# A minibinder against Na(+)-translocating NADH-quinone reductase subunit B

The target is a sequence from Vibrionales assigned to subunit B of the Na(+)-translocating NADH-quinone reductase, and may represent a single domain.

Target sequence: MEFVMNLLIESFEGGIYLAYQIIGEQKQLIKDDHQHPMKFLSVNQAHDHFSDQGVASAMLVHNSAYDEMCGEHCGHTQPFEIDLKWG

Its binding site is a set of strands bordered by loops, approached here by a helical minibinder of 90 residues.

Starting design: NNLAARKARLEARIRRAAELIAKEAGMTPEEVLDPKYRKKVERFFRRKARAGKMNQLMQALSLIIRLVLTGGASLDTLENALDKLEKLAQ

In silico complex, binder last:
């Protein structure tokens, strides 16, 4: 049985990244063994972590206070996404 | 050999994008490129109701600069991101 992940890597102020698994329309935050958000200091660090887990795709986005204030409804603007080319 | 040329072109493309944004925003390219000022610049555009293309360009460039500074992305990834930014700028 093959496990395939679709990841969203979100870049935050302060130089950290969080990872989410995308399942259909759901975005599930990836947590460490202590149920805290798994934090990465670079895209390479995240890549190393996920490299043995069957990643089908990984997109990088910037977390923006503007988008949060407006919600994704500000909205006729699609977020800028970078294909990390992990798959 | 080829790597150094790609890095030089990448740096030039980033600066050109910063110059474009700076010209449109009435800023200097140094302000656009400097991570210290980025949050202030983004808030300035939002407050001035300049949503749309210029705000998108600034957000895209900010993400690309962070990738370069952290050293966490391949040249292929960075070049792809700049392709998208430049297409957005058309």
């Amino acid at each position: 049985m093959e496990f395939v992940m679709n990841l969203l890597i979100e870049s935050f102020e302060g130089g950290i990244y969080l990872a989410y698994q995308i399942i259909g329309e759901q975005k599930q935050l990836i947590k460490d063994d202590h149920q805290h958000p798994m934090k990465f200091l670079s895209v390479n660090q995240a890549h190393d972590h996920f490299s043995d887990q069957g990643v089908a795709s990984a997109m990088l986005v910037h977390n923006s206070a503007y988008d949060e204030m407006c919600g994704e409804h500000c909205g006729h603007t699609q977020p800028f996404e970078i294909d990390l080319k992990w798959g | 050999n080829n790597l150094a040329a790609r890095k030089a072109r990448l740096e030039a493309r980033i600066r050109r994008a910063a110059e474009l944004i700076a010209k449109e925003a009435g800023m200097t390219p140094e302000e656009v490129l400097d991570p210290k000022y980025r949050k202030k610049v983004e808030r300035f555009f939002r407050r001035k109701a300049r949503a749309g293309k210029m705000n998108q360009l600034m957000q895209a460039l900010s993400l690309i600069i962070r990738l370069v500074l952290t050293g966490g992305a391949s040249l292929d990834t960075l070049e792809n991101a700049l392709d998208k930014l430049e297409k957005l700028a058309q």

The target's strands present a hydrophobic patch of Leu60, Phe80 and Ile82, with polar Ser11 and His62 nearby. The binder's fourth helix lays Ala60, Leu63 and Leu67 on this patch, while its fifth helix follows the target from Phe80 to Lys85.

All structures and binding outcomes described here are computational predictions, and none has been measured experimentally. Each design is made from, and compared with, the working design, meaning the best one so far.

## Ala60Ser

With Ala60Ser, computed binding goes down, and the edit is dropped. The alanine, in the binder's fourth helix, rests against target Phe80. A hydroxyl may be poorly suited to that nonpolar contact, but the serine variant cannot be placed reliably, so its contacts are unknown.

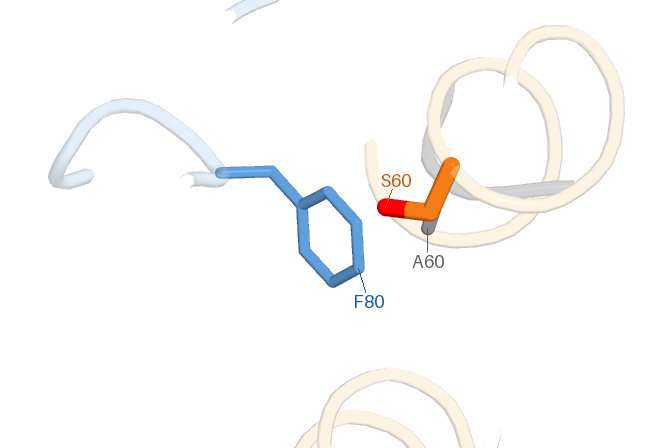
Ala60Ser beside target Phe80, with the old side chain in gray, the new one in orange and target residues in blue. These views use one predicted model apiece and draw its polar contacts as dashes; a bond that most other predictions lack is treated as absent in the text.

## Thr70Asn

Computed binding goes up with Thr70Asn, which enters the working design. Near the end of the fourth helix, threonine grazes target Tyr17, whereas asparagine brushes target Ser42 and Asn44. Elsewhere, binder Gln59 settles against target His62, and binder Arg66 loses a hydrogen bond to the backbone of target Phe12. An amide may suit this polar edge, though such faint contacts hardly explain the gain.

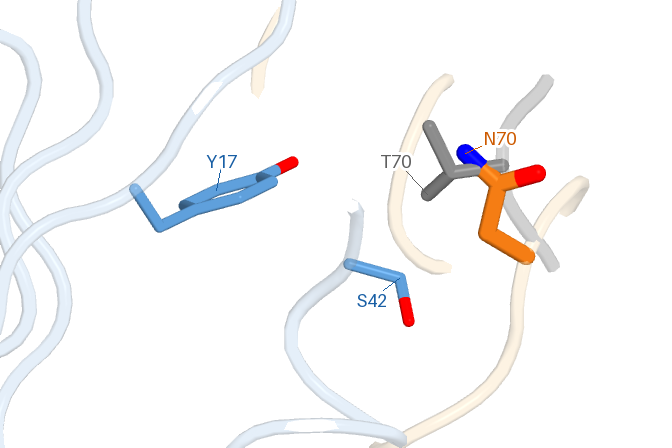
Thr70Asn with target Tyr17 and Ser42.

## Arg38Lys/Leu63Lys

The pair Arg38Lys/Leu63Lys sends computed binding far down and is discarded. No dependable pose emerges. Beforehand, Arg38 in the binder's third helix only skims target His62, while binder Leu63 nestles among target Leu60, Val61, His62 and Ile82. Burying a lysine charge there is the likelier cause, although the edits are not tested separately.

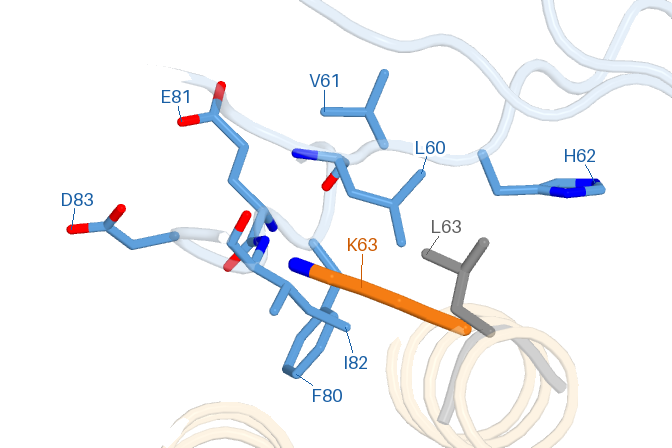
Leu63Lys laid onto the earlier design's pose, among target Leu60, Val61, His62, Phe80 and Ile82.

## Asn55Arg/Leu85Met

Computed binding goes down for Asn55Arg/Leu85Met, so neither edit stays. In a binder loop, Asn55 has no lasting partner, and its replacement forms a salt bridge with target Asp67. In the fifth helix, methionine lies against target Phe80 just as leucine does. Binder Leu88 also reaches that ring, while binder Gln59 leaves target His62. These contacts offer no clear reason for the decline.

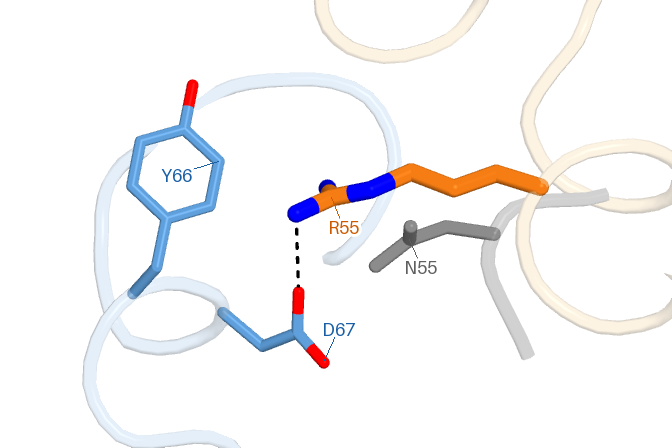
Asn55Arg near target Tyr66 and Asp67.

## Met54Arg

Met54Arg takes computed binding up by a large margin and is carried forward. The methionine, in a binder loop, has no steady contact, and arginine only brushes target Met69, Cys70 and Thr77. The whole binder shifts, however. Its Arg46 gains a salt bridge to target Glu13, and its Ser62 presses against target His62 with a hydrogen bond, while some packing by its Gln59, Leu63 and Leu67 is lost. The benefit may come from this reseating, or from removing an exposed hydrophobic side chain.

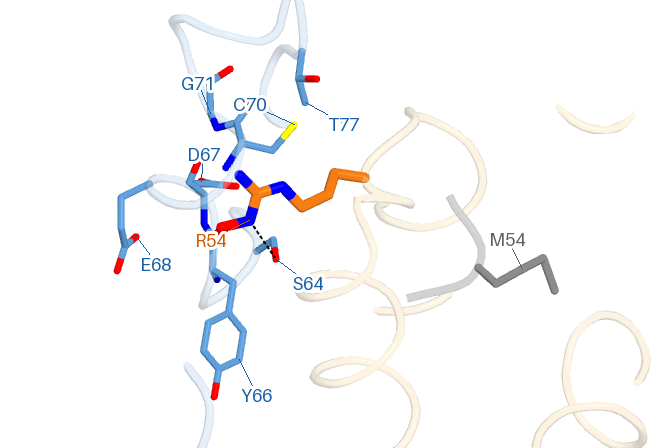
Met54Arg near target Ser64, Cys70 and Thr77, with the old binder laid onto the new pose.

## Glu42Asp/Arg66His

Under Glu42Asp/Arg66His, computed binding goes down sharply, and the working design stands. Shortening the acid in the third helix still leaves a negative charge near target Glu13. In the fourth helix, Arg66 hydrogen-bonds to target Ser11 and His62 and leans on target Phe12. Histidine instead bonds to target Tyr17 and touches target His62. Losing arginine's reach plausibly matters, though either edit could contribute.

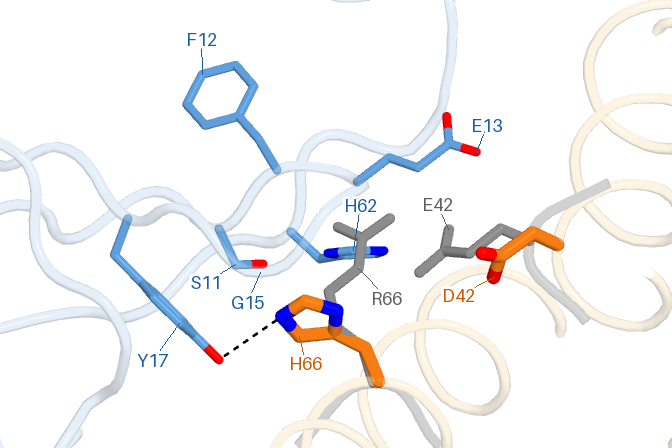
Glu42Asp/Arg66His with target Ser11, Phe12, Glu13, Tyr17 and His62.

## Ser62Asn/Leu63Asp

Ser62Asn/Leu63Asp drives computed binding a long way down and is set aside. Asparagine loses the serine's hold on target His62. Aspartate still touches target Leu60 and bonds to target Ser11, but gives up leucine's packing against target His62 and Phe80. The pose moves, and binder Arg46 loses its salt bridge. Together with the lysine variant, this suggests that the patch disfavors either charge, although both designs include a second edit.

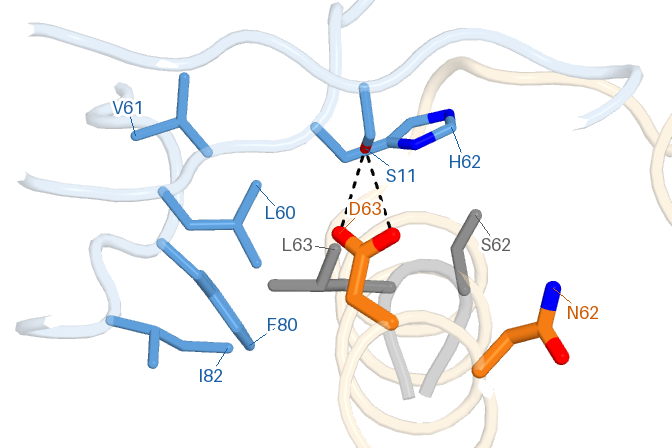
Ser62Asn/Leu63Asp facing target Ser11, Leu60, His62 and Phe80.

## Leu67Tyr

Computed binding goes down steeply with Leu67Tyr, and leucine is retained. This fourth-helix residue meets target Leu60 in a simple aliphatic contact. Tyrosine may be too bulky or too polar for the space, but its pose is too uncertain to tell.

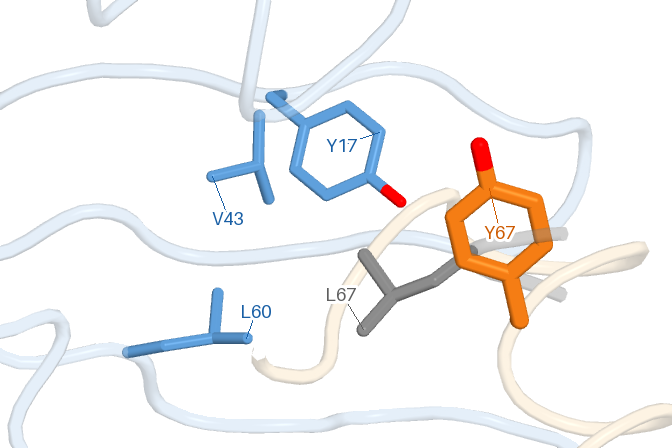
Leu67Tyr with target Tyr17, Val43 and Leu60.

## Arg66Tyr

Arg66Tyr brings computed binding down and is not kept. The ring spreads over target Ser11, Phe12, Gly15, Tyr17 and His62, and the tyrosine hydrogen-bonds to the target backbone at Phe12 and Ile16. Gone are arginine's bonds to target Ser11 and His62, along with the packing of binder Ser62. The broader contact apparently fails to replace what a long, positively charged donor supplies.

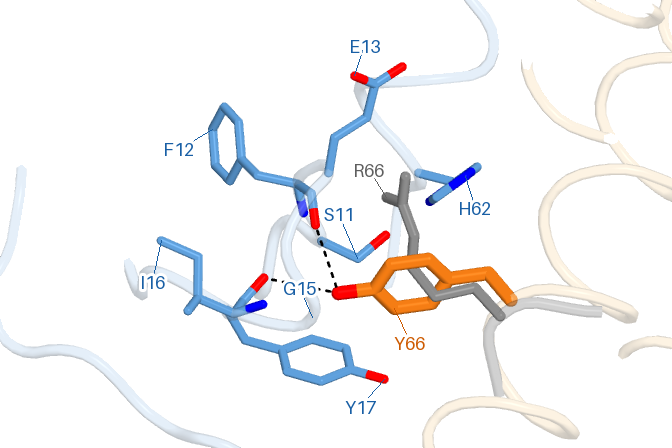
Arg66Tyr among target Ser11, Phe12, Gly15, Ile16, Tyr17 and His62.

## Ala73Glu

Ala73Glu leaves computed binding about level, so alanine stays. From its binder loop, alanine just reaches target Asn44. Glutamate lies along target Ser42 and Val43 and bonds to the target backbone at Val43 and Asn44. Among other rearrangements, binder Gly72 loses its hydrogen bonds to target Asn44, so gains and losses may cancel.

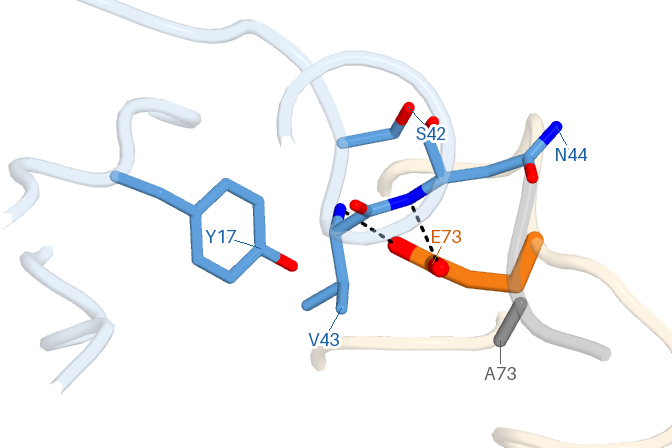
Ala73Glu beside target Ser42, Val43 and Asn44.

## Arg66Glu/Gly71Pro

With Arg66Glu/Gly71Pro, computed binding goes far down, and both edits are dropped. Glutamate bonds to target Ser11 and Tyr17 but lacks arginine's contacts with target Phe12 and His62. In the binder loop, proline trades glycine's light touch on target Ser42 for one on target Asn44, and binder Gly72 loses its bonds to that asparagine. Charge reversal, a constrained backbone or both could be responsible.

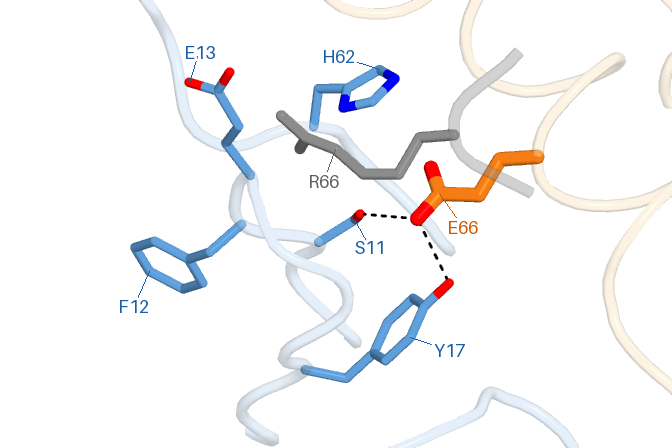
Arg66Glu with target Ser11, Phe12, Glu13, Tyr17 and His62.

## Gln59Tyr

Gln59Tyr pulls computed binding down heavily and is discarded. The glutamine, in the fourth helix, hydrogen-bonds to the backbone of target Gln78. The variant has no trustworthy placement, so a poor fit for the large, rigid ring is only an inference.

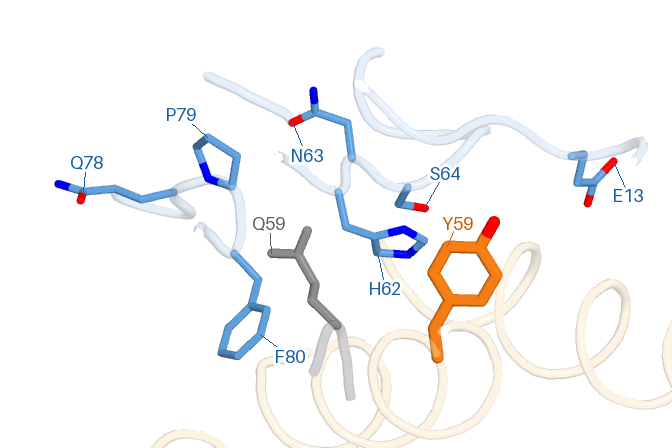
Gln59Tyr laid onto the earlier design's pose, near target His62, Ser64, Gln78 and Phe80.

## Arg54Gln

Computed binding is essentially unchanged by Arg54Gln, and the working design keeps arginine. Glancing contacts with target Met69, Cys70 and Thr77 give way to a hydrogen bond from the binder's backbone to that threonine. The earlier gain at this position therefore seems not to require a positive charge.

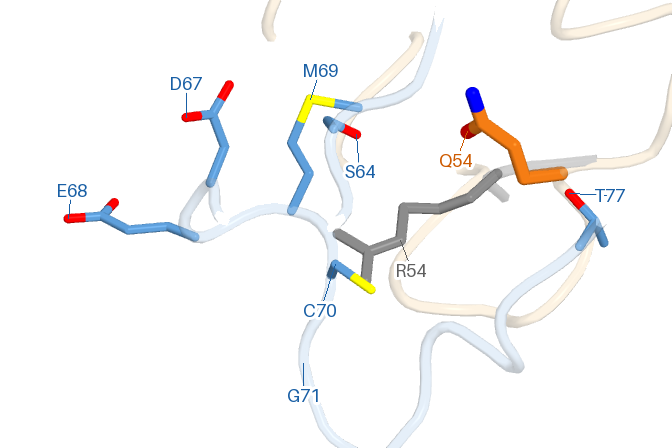
Arg54Gln near target Met69, Cys70 and Thr77.

## Arg66His/Asn80Ile

For Arg66His/Asn80Ile, computed binding goes down greatly, and neither edit is adopted. Histidine rests on target His62 without arginine's hydrogen bonds. In the fifth helix, isoleucine exchanges asparagine's bond to the backbone of target Asp83 for packing against target Ile82 and Lys85. The effects cannot be separated, but the result again fits a preference for binder Arg66.

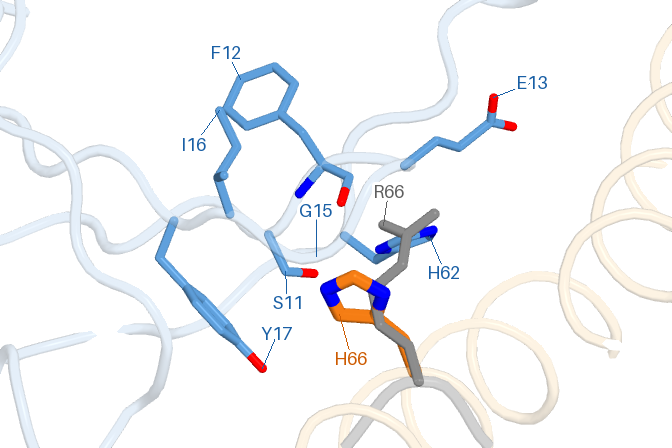
Arg66His beside target Ser11, Phe12 and His62.

## Arg46Lys

After Arg46Lys, computed binding holds roughly steady, and arginine remains. Both residues reach from the third helix to form a salt bridge with target Glu13, while packing moves from target Tyr66 to Ala65. Here the charge probably matters more than the group carrying it.

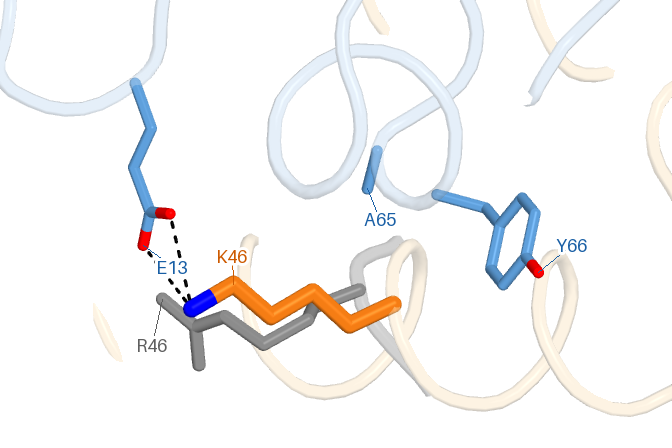
Arg46Lys with target Glu13, Ala65 and Tyr66.

## Ala60Gly/Ser62His

Ala60Gly/Ser62His moves computed binding up, and both edits join the working design. Glycine retains little of alanine's contact with target Phe80. The new histidine, like the serine before it, lies against target His62 and hydrogen-bonds to it, perhaps with a broader surface. Packing also appears between binder Gln56 and target Gln78, binder Gln59 and target His62, and binder Asn70 and target Tyr17, although binder Gln56 loses a hydrogen bond. The fourth helix may sit more snugly, but neither edit can be credited alone.

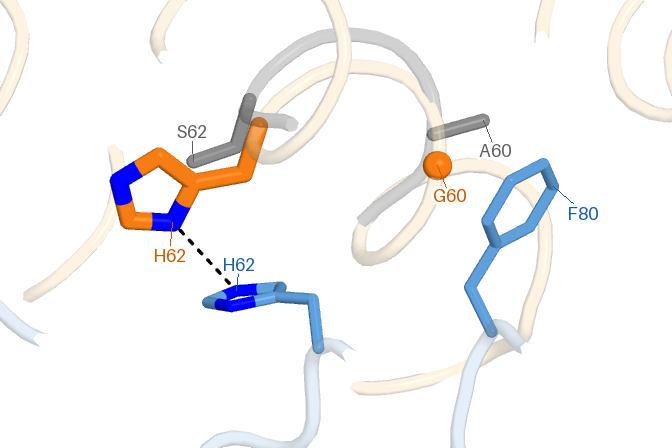
Ala60Gly/Ser62His opposite target His62 and Phe80.

## Arg54Asn

Arg54Asn makes little difference to computed binding and is not carried forward. Arginine now lies against target Thr77 and pairs its backbone with that of target Gln78. Asparagine bonds instead to the side chain and backbone of target Ser64. This binder loop appears to accommodate different polar residues through different partners.

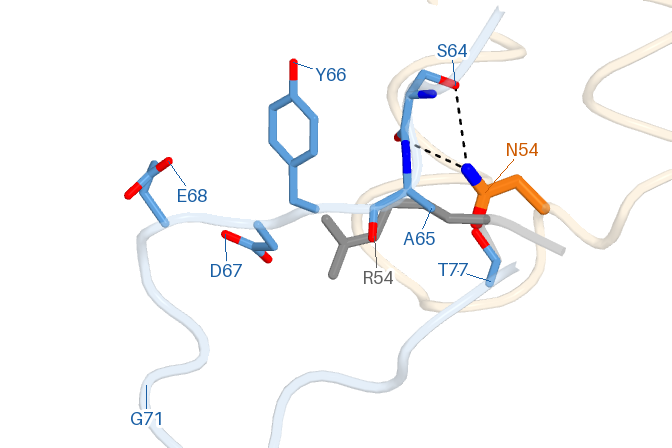
Arg54Asn with target Ser64 and Thr77.

## Gln56Ile/Gln59Leu

Computed binding stays about the same with Gln56Ile/Gln59Leu, so both fourth-helix glutamines remain. Binder Gln56 touches target Gln78 and bonds to the backbone of target Pro79, whereas isoleucine meets target Phe80. Binder Gln59 hydrogen-bonds to target His62, Asn63 and Ser64, whereas leucine simply rests on target His62 and Pro79. Nonpolar contact may compensate for the lost bonds.

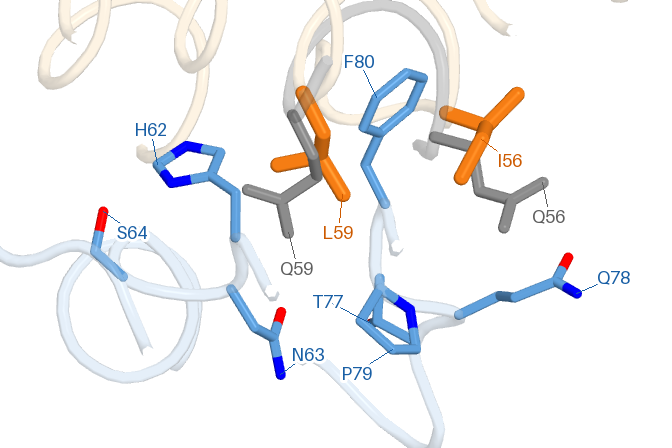
Gln56Ile/Gln59Leu among target His62, Asn63, Ser64, Gln78, Pro79 and Phe80.

## The final design

The best design overall carries Met54Arg/Ala60Gly/Ser62His/Thr70Asn. Its computed binding is far above that of the start, and its interface is predicted with confidence.

Final sequence: NNLAARKARLEARIRRAAELIAKEAGMTPEEVLDPKYRKKVERFFRRKARAGKRNQLMQGLHLIIRLVLNGGASLDTLENALDKLEKLAQ

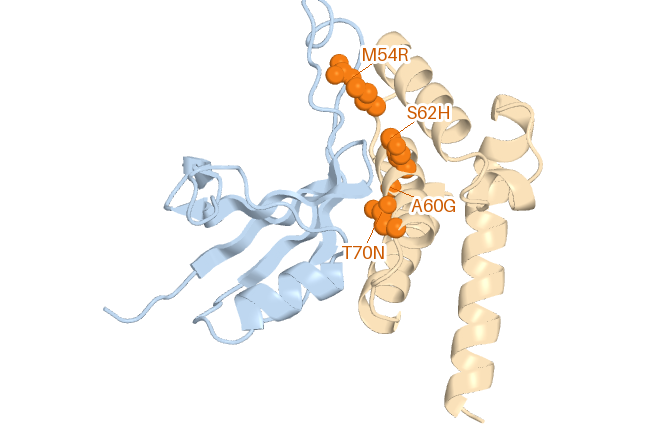
The final complex, with the target in pale blue, the binder in pale orange and side chains that differ from the start as orange spheres.

## What this target wants from a binder

The predictions favor an aliphatic center, with binder Leu63 and Leu67 covering the patch around target Leu60 and the fifth helix resting on target Phe80, Ile82 and Leu84. Around it they favor polar partners: binder Arg66 for target Ser11 and Phe12, and arginine or lysine at binder position 46 for target Glu13.

Elsewhere on the binder, they prefer asparagine to threonine at 70, and arginine, glutamine or asparagine to methionine at 54. Gly60 and His62 are favored as a pair. Position 59 accepts glutamine, or leucine alongside Ile56.

The predictions argue against tyrosine at binder positions 59, 66 and 67 and serine at 60. Less directly, since the edits come in pairs, they discourage a charge at 63 and histidine or glutamate at 66. Extra contacts at the rim do not reliably raise computed binding, particularly when they displace existing ones.